Sequence variants of an antibody Fv against a Pseudomonas DUF3077 protein

The target was a DUF3077 domain-containing protein from Pseudomonas: MDKLVPAPPAPERQFFTTTPDLSFEDALAHASSVLRCAAVAAQTAGDQLDGPSRTLVLSVMHLVDMASVMVDRSLECVLPR

The starting Fv, numbered sequentially along each chain, was: VH: QVQLQESGPGLVKPSETLSLTCTVSGFSIKNYKWHWVRQAPGKGLEWLGVINGKGGTNYNTPFTSRLTISVDTSKNQFSLKLSSVTAADTAVYYCARSDALLFDHWGQGTLVTVSS VL: EIVLTQSPDFQSVTPKEKVTITCRASQSVFTILHWYQQKPDQSPKLLIKHAFESVSGIPSRFSGSGSGTDFTLTINSLEAEDAATYYCQQRRQGKYTFGQGTKLEIK

Here is the predicted structure of the unmutated complex.
Amino acid sequence: MDKLVPAPPAPERQFFTTTPDLSFEDALAHASSVLRCAAVAAQTAGDQLDGPSRTLVLSVMHLVDMASVMVDRSLECVLPR
Amino acid sequence: QVQLQESGPGLVKPSETLSLTCTVSGFSIKNYKWHWVRQAPGKGLEWLGVINGKGGTNYNTPFTSRLTISVDTSKNQFSLKLSSVTAADTAVYYCARSDALLFDHWGQGTLVTVSS
Amino acid sequence: EIVLTQSPDFQSVTPKEKVTITCRASQSVFTILHWYQQKPDQSPKLLIKHAFESVSGIPSRFSGSGSGTDFTLTINSLEAEDAATYYCQQRRQGKYTFGQGTKLEIK
């Protein structure tokens, strides 16, 4: 007979008040930078490959670019605080 | 095509309030972030503050007590008020749009002189 | 507060030379650093975004590199029209800040 394990405590408050210290926008800005670097790395790796492997790696690059666009659009909606 | 144009008085007396308006055309002001940046004669660029389409603001620290940025979405405009001006506030004032943490569109700039 | 310090403040350069301008941040800005060109009596114009990304309509002689705290703008074969003041800009900790500028003049 299985016993449910109690859920861990809820995550800390996402905001201490209404003006977090750069948490949201700074995190999104960091993510945007990481995604841009990842896309370059994927393109470089793909450019060294042929056939189906090249296609697969360059597809990952495209997916990373799409994620980057979504992060950038989210930054448009968030004030720097 | 997005265009930004600054307007307002070119001369302001010391201790009064500097007031400028930026008219945005070719795009809705409800999107992106909208900034004021100034440049004193012979000096570098200085960021003043930002507003979004919902009226949320953030100001550069030296200006928090004197600066108000506001938005009028019905006119597709945002504005600057800088109170208690001195000669040190003489500058070319630019409005600008930011996207992805950078300034991709700039107005032509307007010189505001603080003088008796 | 993050301070951007450019070097040099001023440089007199010869056409066709390679020119290098640096920007140092007092804290890491990752790759969130952008370069602008400003010609006399004109608005700034974006040259390089996110440290190293090209901008449509900008000549390929302009390139950028760096991450973290040390960044470089390179002009690989200077043209006379490149005489201008160049600014780096970061956005971290809720603030947009510019370097003090680097003025290039043609000899």

All structures were predicted, and each mutation's effect was inferred from a model's assessment of the interface rather than measured.

The first variant, light-chain R92->Q + G94->F, replaced an arginine salt-bridged to target D26 and a glycine without stable contacts. The modelled interface was about as good as before, and the starting design remained the parent. Q92 only grazed D26, but in a shifted pose F94 lay against target S23 and E25 and light-chain R91 paired with D26, perhaps offsetting the loss.

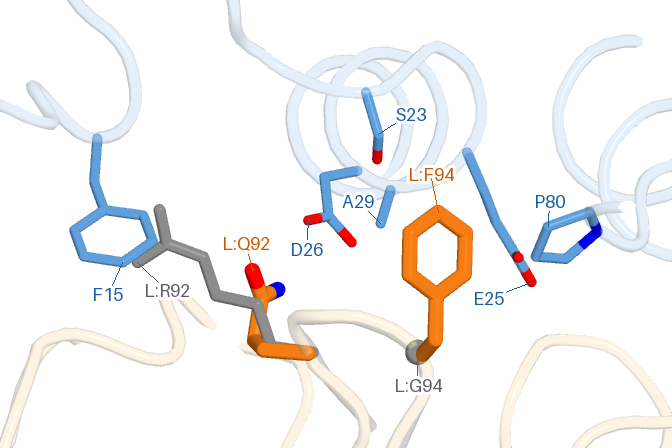
Light-chain R92->Q + G94->F near target S23, E25 and D26, with old side chains gray, new ones orange and target residues blue. These views use one predicted model apiece and draw its polar contacts as dashes; the text counts only contacts that most of the models share.

In heavy-chain Y32->R + light-chain I32->H, the tyrosine had made no lasting contact, while the isoleucine had rested on target A29. The modelled interface improved, and this variant became the parent. H32 packed against target A29 and S32 and hydrogen-bonded to S33 and the A29 backbone. These bonds seemed the likelier cause, since R32 lay near the like-charged target R73.

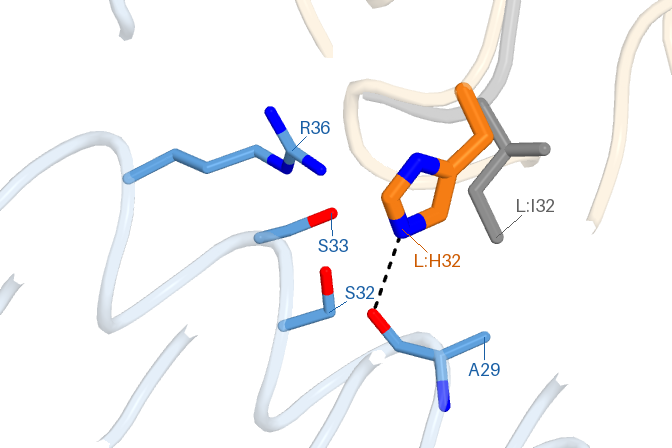
Light-chain I32->H beside target A29, S32 and S33.

Light-chain H32->N + Q93->S exchanged that histidine and a glutamine that skimmed target E25 and D26. The pair was computed to be favorable and was carried forward. N32 kept the bond to the A29 backbone, and the S93 backbone bonded to D26. The smaller side chains may have allowed better seating, as the pose shifted and heavy-chain K33 gained a salt bridge to target E25.

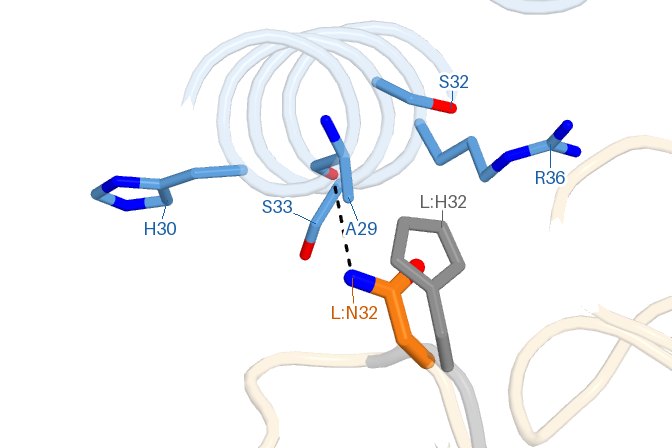
Light-chain H32->N beside target A29, H30 and S33.

Heavy-chain L101->V + light-chain K95->D altered a leucine lying against target E25 and L75 and a lysine with no steady partner. The modelled interface deteriorated sharply. V101 scarcely reached L75, D95 made no stable contact, and two salt bridges elsewhere were lost while one formed. Valine was probably too short, although added negative charge may also have suited this acidic site poorly.

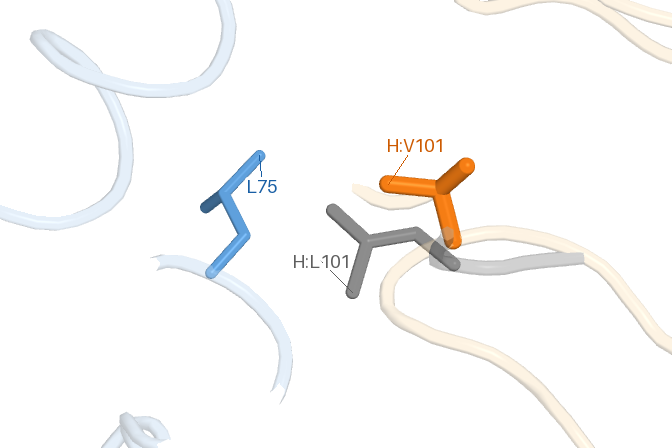
Heavy-chain L101->V beside target L75.

Heavy-chain K54->D + light-chain R91->Y replaced a noncontacting lysine and an arginine that bridged target E25 and D26. The computed effect was neutral, so the parent was kept. Y91 packed against E25 and hydrogen-bonded to it, suggesting that an uncharged donor could stand in for arginine. D54 stayed out of contact.

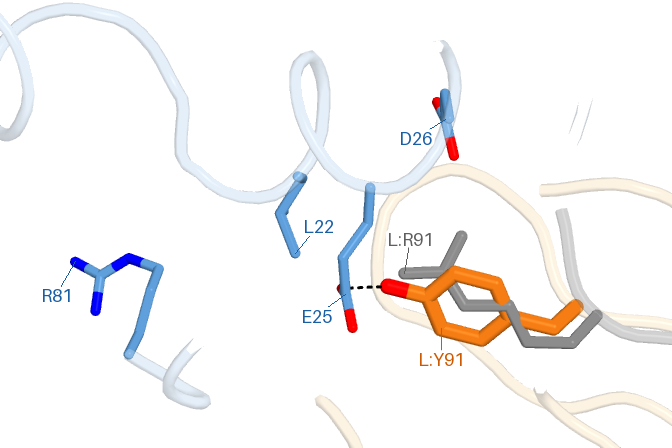
Light-chain R91->Y beside target E25 and D26.

Before heavy-chain S98->H + light-chain E53->D, the serine had brushed target E76, and the glutamate had both packed against and salt-bridged target R36. This combination was computed to be unfavorable. H98 met target E76 and bonded to the L75 backbone, but heavy-chain V50 and N52 left target P80. The shorter D53 retained only the salt bridge. Lost packing at either site may have outweighed the gains.

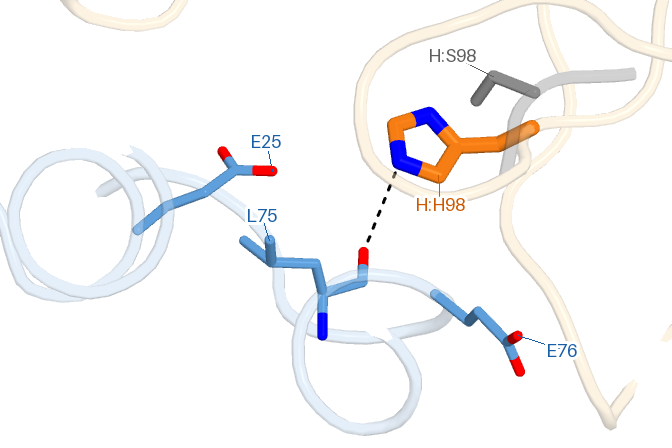
Heavy-chain S98->H beside target L75 and E76.

Heavy-chain K54->G + A100->V changed the noncontacting lysine and a CDR-H3 alanine that touched target D72 and bonded through its backbone to target E76. The modelled interface improved, and both mutations passed into the parent. V100 made the same contacts, G54 made none, and a few were lost elsewhere, so contacts did not explain the gain. Valine may have filled the space more closely, or glycine eased the CDR-H2 loop.

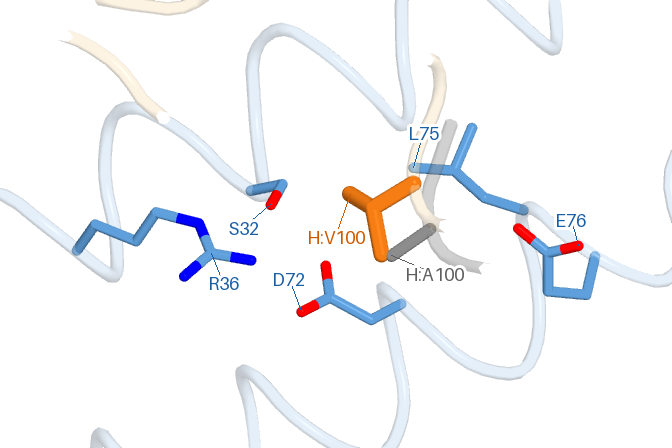
Heavy-chain A100->V beside target D72 and E76.

Heavy-chain V50->M + light-chain T31->Q lengthened a valine resting on target P80 and a threonine bonded to target S33 through both backbone and side chain. The result was computed to be strongly unfavorable. M50 lay against target R81 instead, while Q31 packed against target S33 and C37 but kept only the backbone bond. Heavy-chain N58 also lost P80, suggesting that the longer side chains disturbed a close fit.

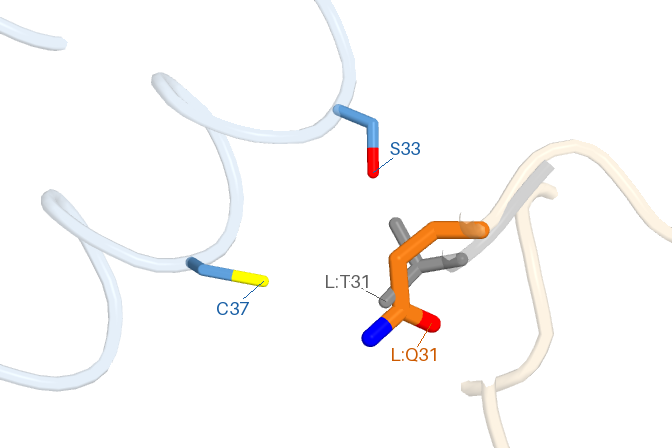
Light-chain T31->Q beside target S33 and C37.

In heavy-chain L101->F + light-chain F30->M, the leucine had contacted target E25 and the phenylalanine target H30. A large deterioration of the modelled interface followed. Yet F101 reached target E25, A29 and L75, and M30 met target H30 and S33. These broader contacts left the result unexplained, though the original shapes may have fitted better.

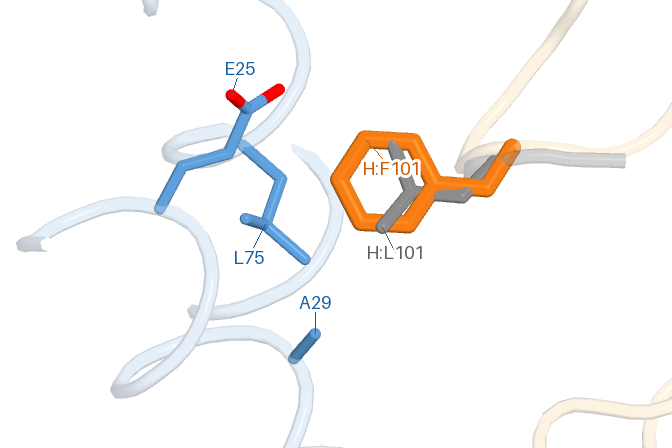
Heavy-chain L101->F beside target E25, A29 and L75.

Light-chain N32->L + H50->W removed polar side chains that hydrogen-bonded to the target's A29 backbone and R36, respectively. The modelled interface deteriorated markedly. The pose shifted, leaving L32 against A29 and W50 against target S32 and R36, with neither bond preserved. Nonpolar packing appeared a poor substitute, consistent with the earlier gain when histidine replaced light-chain I32.

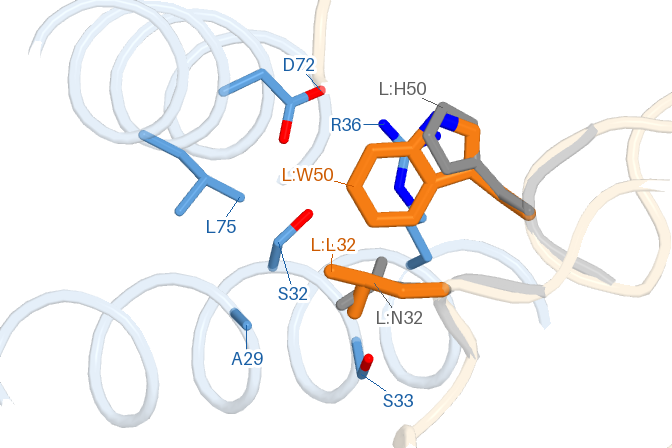
Light-chain N32->L + H50->W beside target A29, S32 and R36.

Heavy-chain G54->D + light-chain R92->S replaced a glycine without target contacts and an arginine that by now only grazed target D26. Together they were computed to be unfavorable. D54 found no partner and S92 remained marginal to D26, so direct contacts offered little explanation. A more negative binder facing acidic residues was one possible cause, and loss of the flexible glycine another.

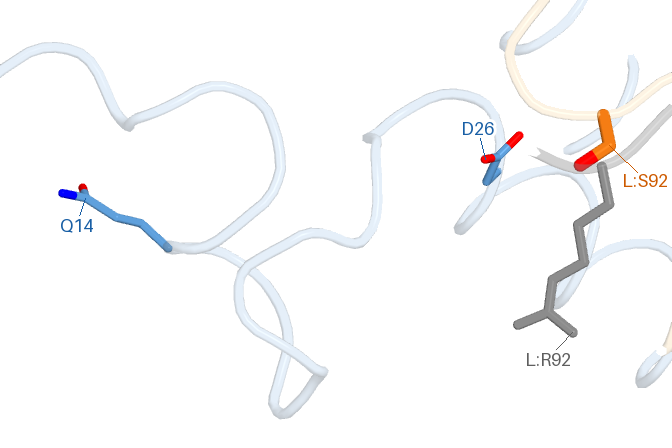
Light-chain R92->S with target Q14 and D26.

Light-chain T31->Y + R92->G altered the threonine bonded to target S33 and the arginine at the edge of target D26. The modelled interface deteriorated greatly. Y31 reached target C37 and retained the backbone bond to S33 but not the side-chain bond, while G92 made no stable contact. The lost bond, the ring's bulk or a looser CDR-L3 could each have contributed.

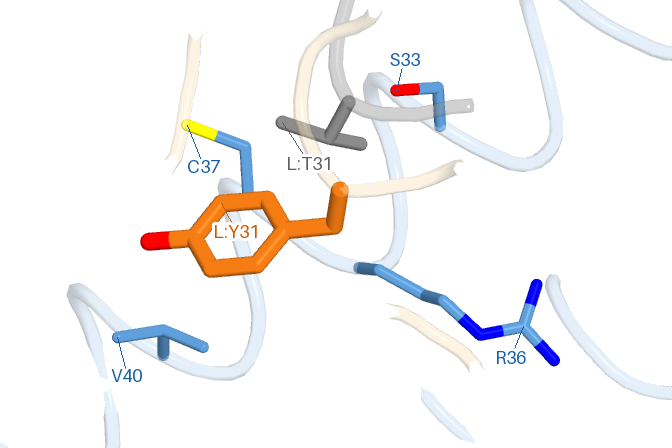
Light-chain T31->Y beside target S33 and C37.

Heavy-chain V100->H + light-chain R91->F exchanged the valine on target D72 and the arginine paired with target E25. This variant was computed to be highly unfavorable. H100 added a hydrogen bond to D72, whereas F91 merely lay against E25. Unlike the tolerated tyrosine, phenylalanine offered the carboxylate no donor, a plausible cost, although histidine may also have crowded its site.

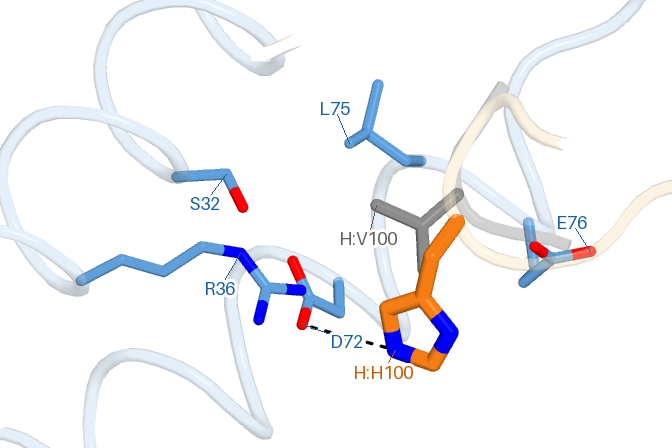
Heavy-chain V100->H beside target D72 and E76.

Heavy-chain R32->N + light-chain R92->S removed two arginines that lightly touched target E76 and D26, respectively. The modelled interface deteriorated substantially. Both replacements made equally marginal contacts, so the cause may have been weaker long-range attraction to these acidic residues.

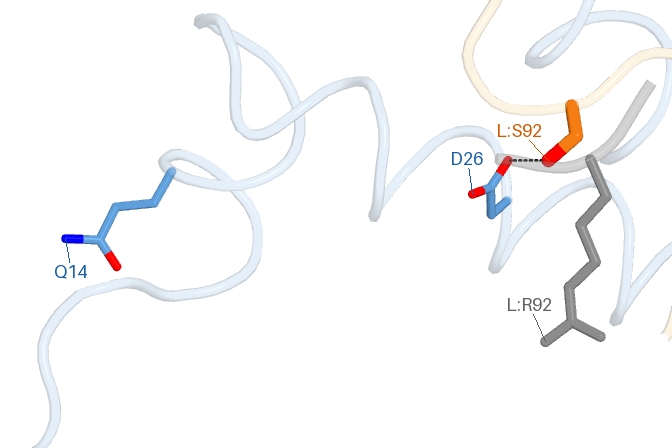
Light-chain R92->S with target Q14 and D26.

Light-chain R91->G + G94->E involved the arginine salt-bridged to target E25 and a glycine with no regular partner. The computed effect was unfavorable. E94 packed against target P80, but G91 lost contact, and light-chain S93 no longer bonded through its backbone to target D26. Losing the salt bridge while adding an acid probably outweighed the new packing.

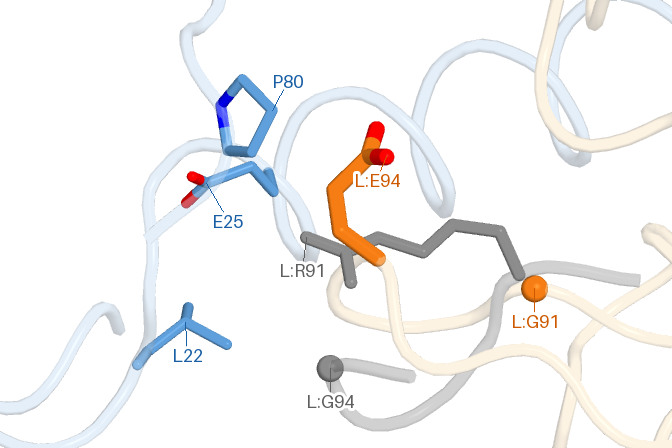
Light-chain R91->G + G94->E with target E25 and P80.

Light-chain T31->S + R92->H again changed the threonine bonded to target S33 and the arginine bordering target D26. The modelled interface deteriorated steeply. S31 nevertheless kept both bonds, and H92 packed against D26, so their contacts did not account for the decline. Threonine's methyl group or arginine's charge may have mattered, as may the lost bond between heavy-chain K33 and the target L75 backbone.

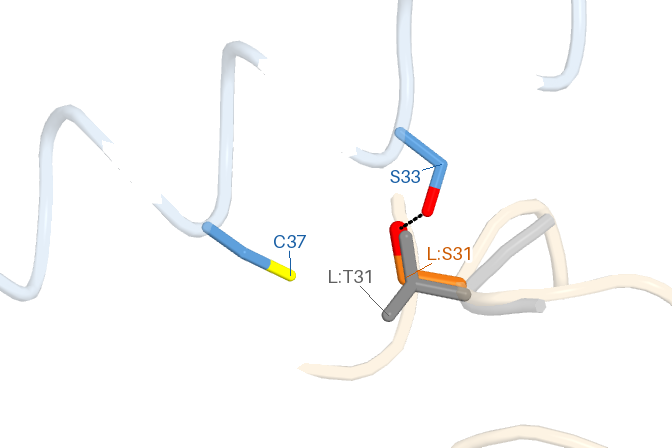
Light-chain T31->S beside target S33 and C37.

The best design combined heavy-chain Y32->R + K54->G + A100->V with light-chain I32->N + Q93->S. Its interface was confidently predicted and greatly improved over the start, and its sequence was: VH: QVQLQESGPGLVKPSETLSLTCTVSGFSIKNRKWHWVRQAPGKGLEWLGVINGGGGTNYNTPFTSRLTISVDTSKNQFSLKLSSVTAADTAVYYCARSDVLLFDHWGQGTLVTVSS VL: EIVLTQSPDFQSVTPKEKVTITCRASQSVFTNLHWYQQKPDQSPKLLIKHAFESVSGIPSRFSGSGSGTDFTLTINSLEAEDAATYYCQQRRSGKYTFGQGTKLEIK

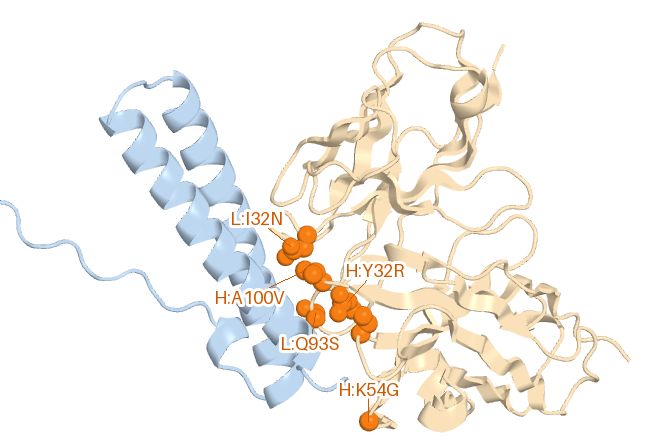
The final complex, with the target pale blue, the binder pale orange and side chains differing from the start as orange spheres.

Because mutations came in pairs, preferences at single positions remained inferences. Along the target helix from E25 to V40, the predictions favored mostly polar light-chain partners: arginine or tyrosine at 91 for target E25, S93 for D26, a hydrogen-bonding residue such as N32 for the A29 backbone, T31 for S33, and H50 and E53 for R36. Light-chain F30 and F52 supplied aromatic packing against target H30 and V40. In the heavy chain, they favored medium-sized aliphatic residues, V100 against target D72 and L101 against E25. Heavy-chain K33 bonded to the target backbone at L75 and V78, while heavy-chain V50, N52 and N58 surrounded target P80.

The predictions also favored keeping heavy-chain R32 and, in the later designs, light-chain R92, despite their faint contacts. They disfavored variants that exchanged hydrogen-bonding side chains for nonpolar ones or resized heavy-chain L101 or light-chain T31, as well as most that made the binder more negative. Additional contacts alone were no reliable sign of a better modelled interface.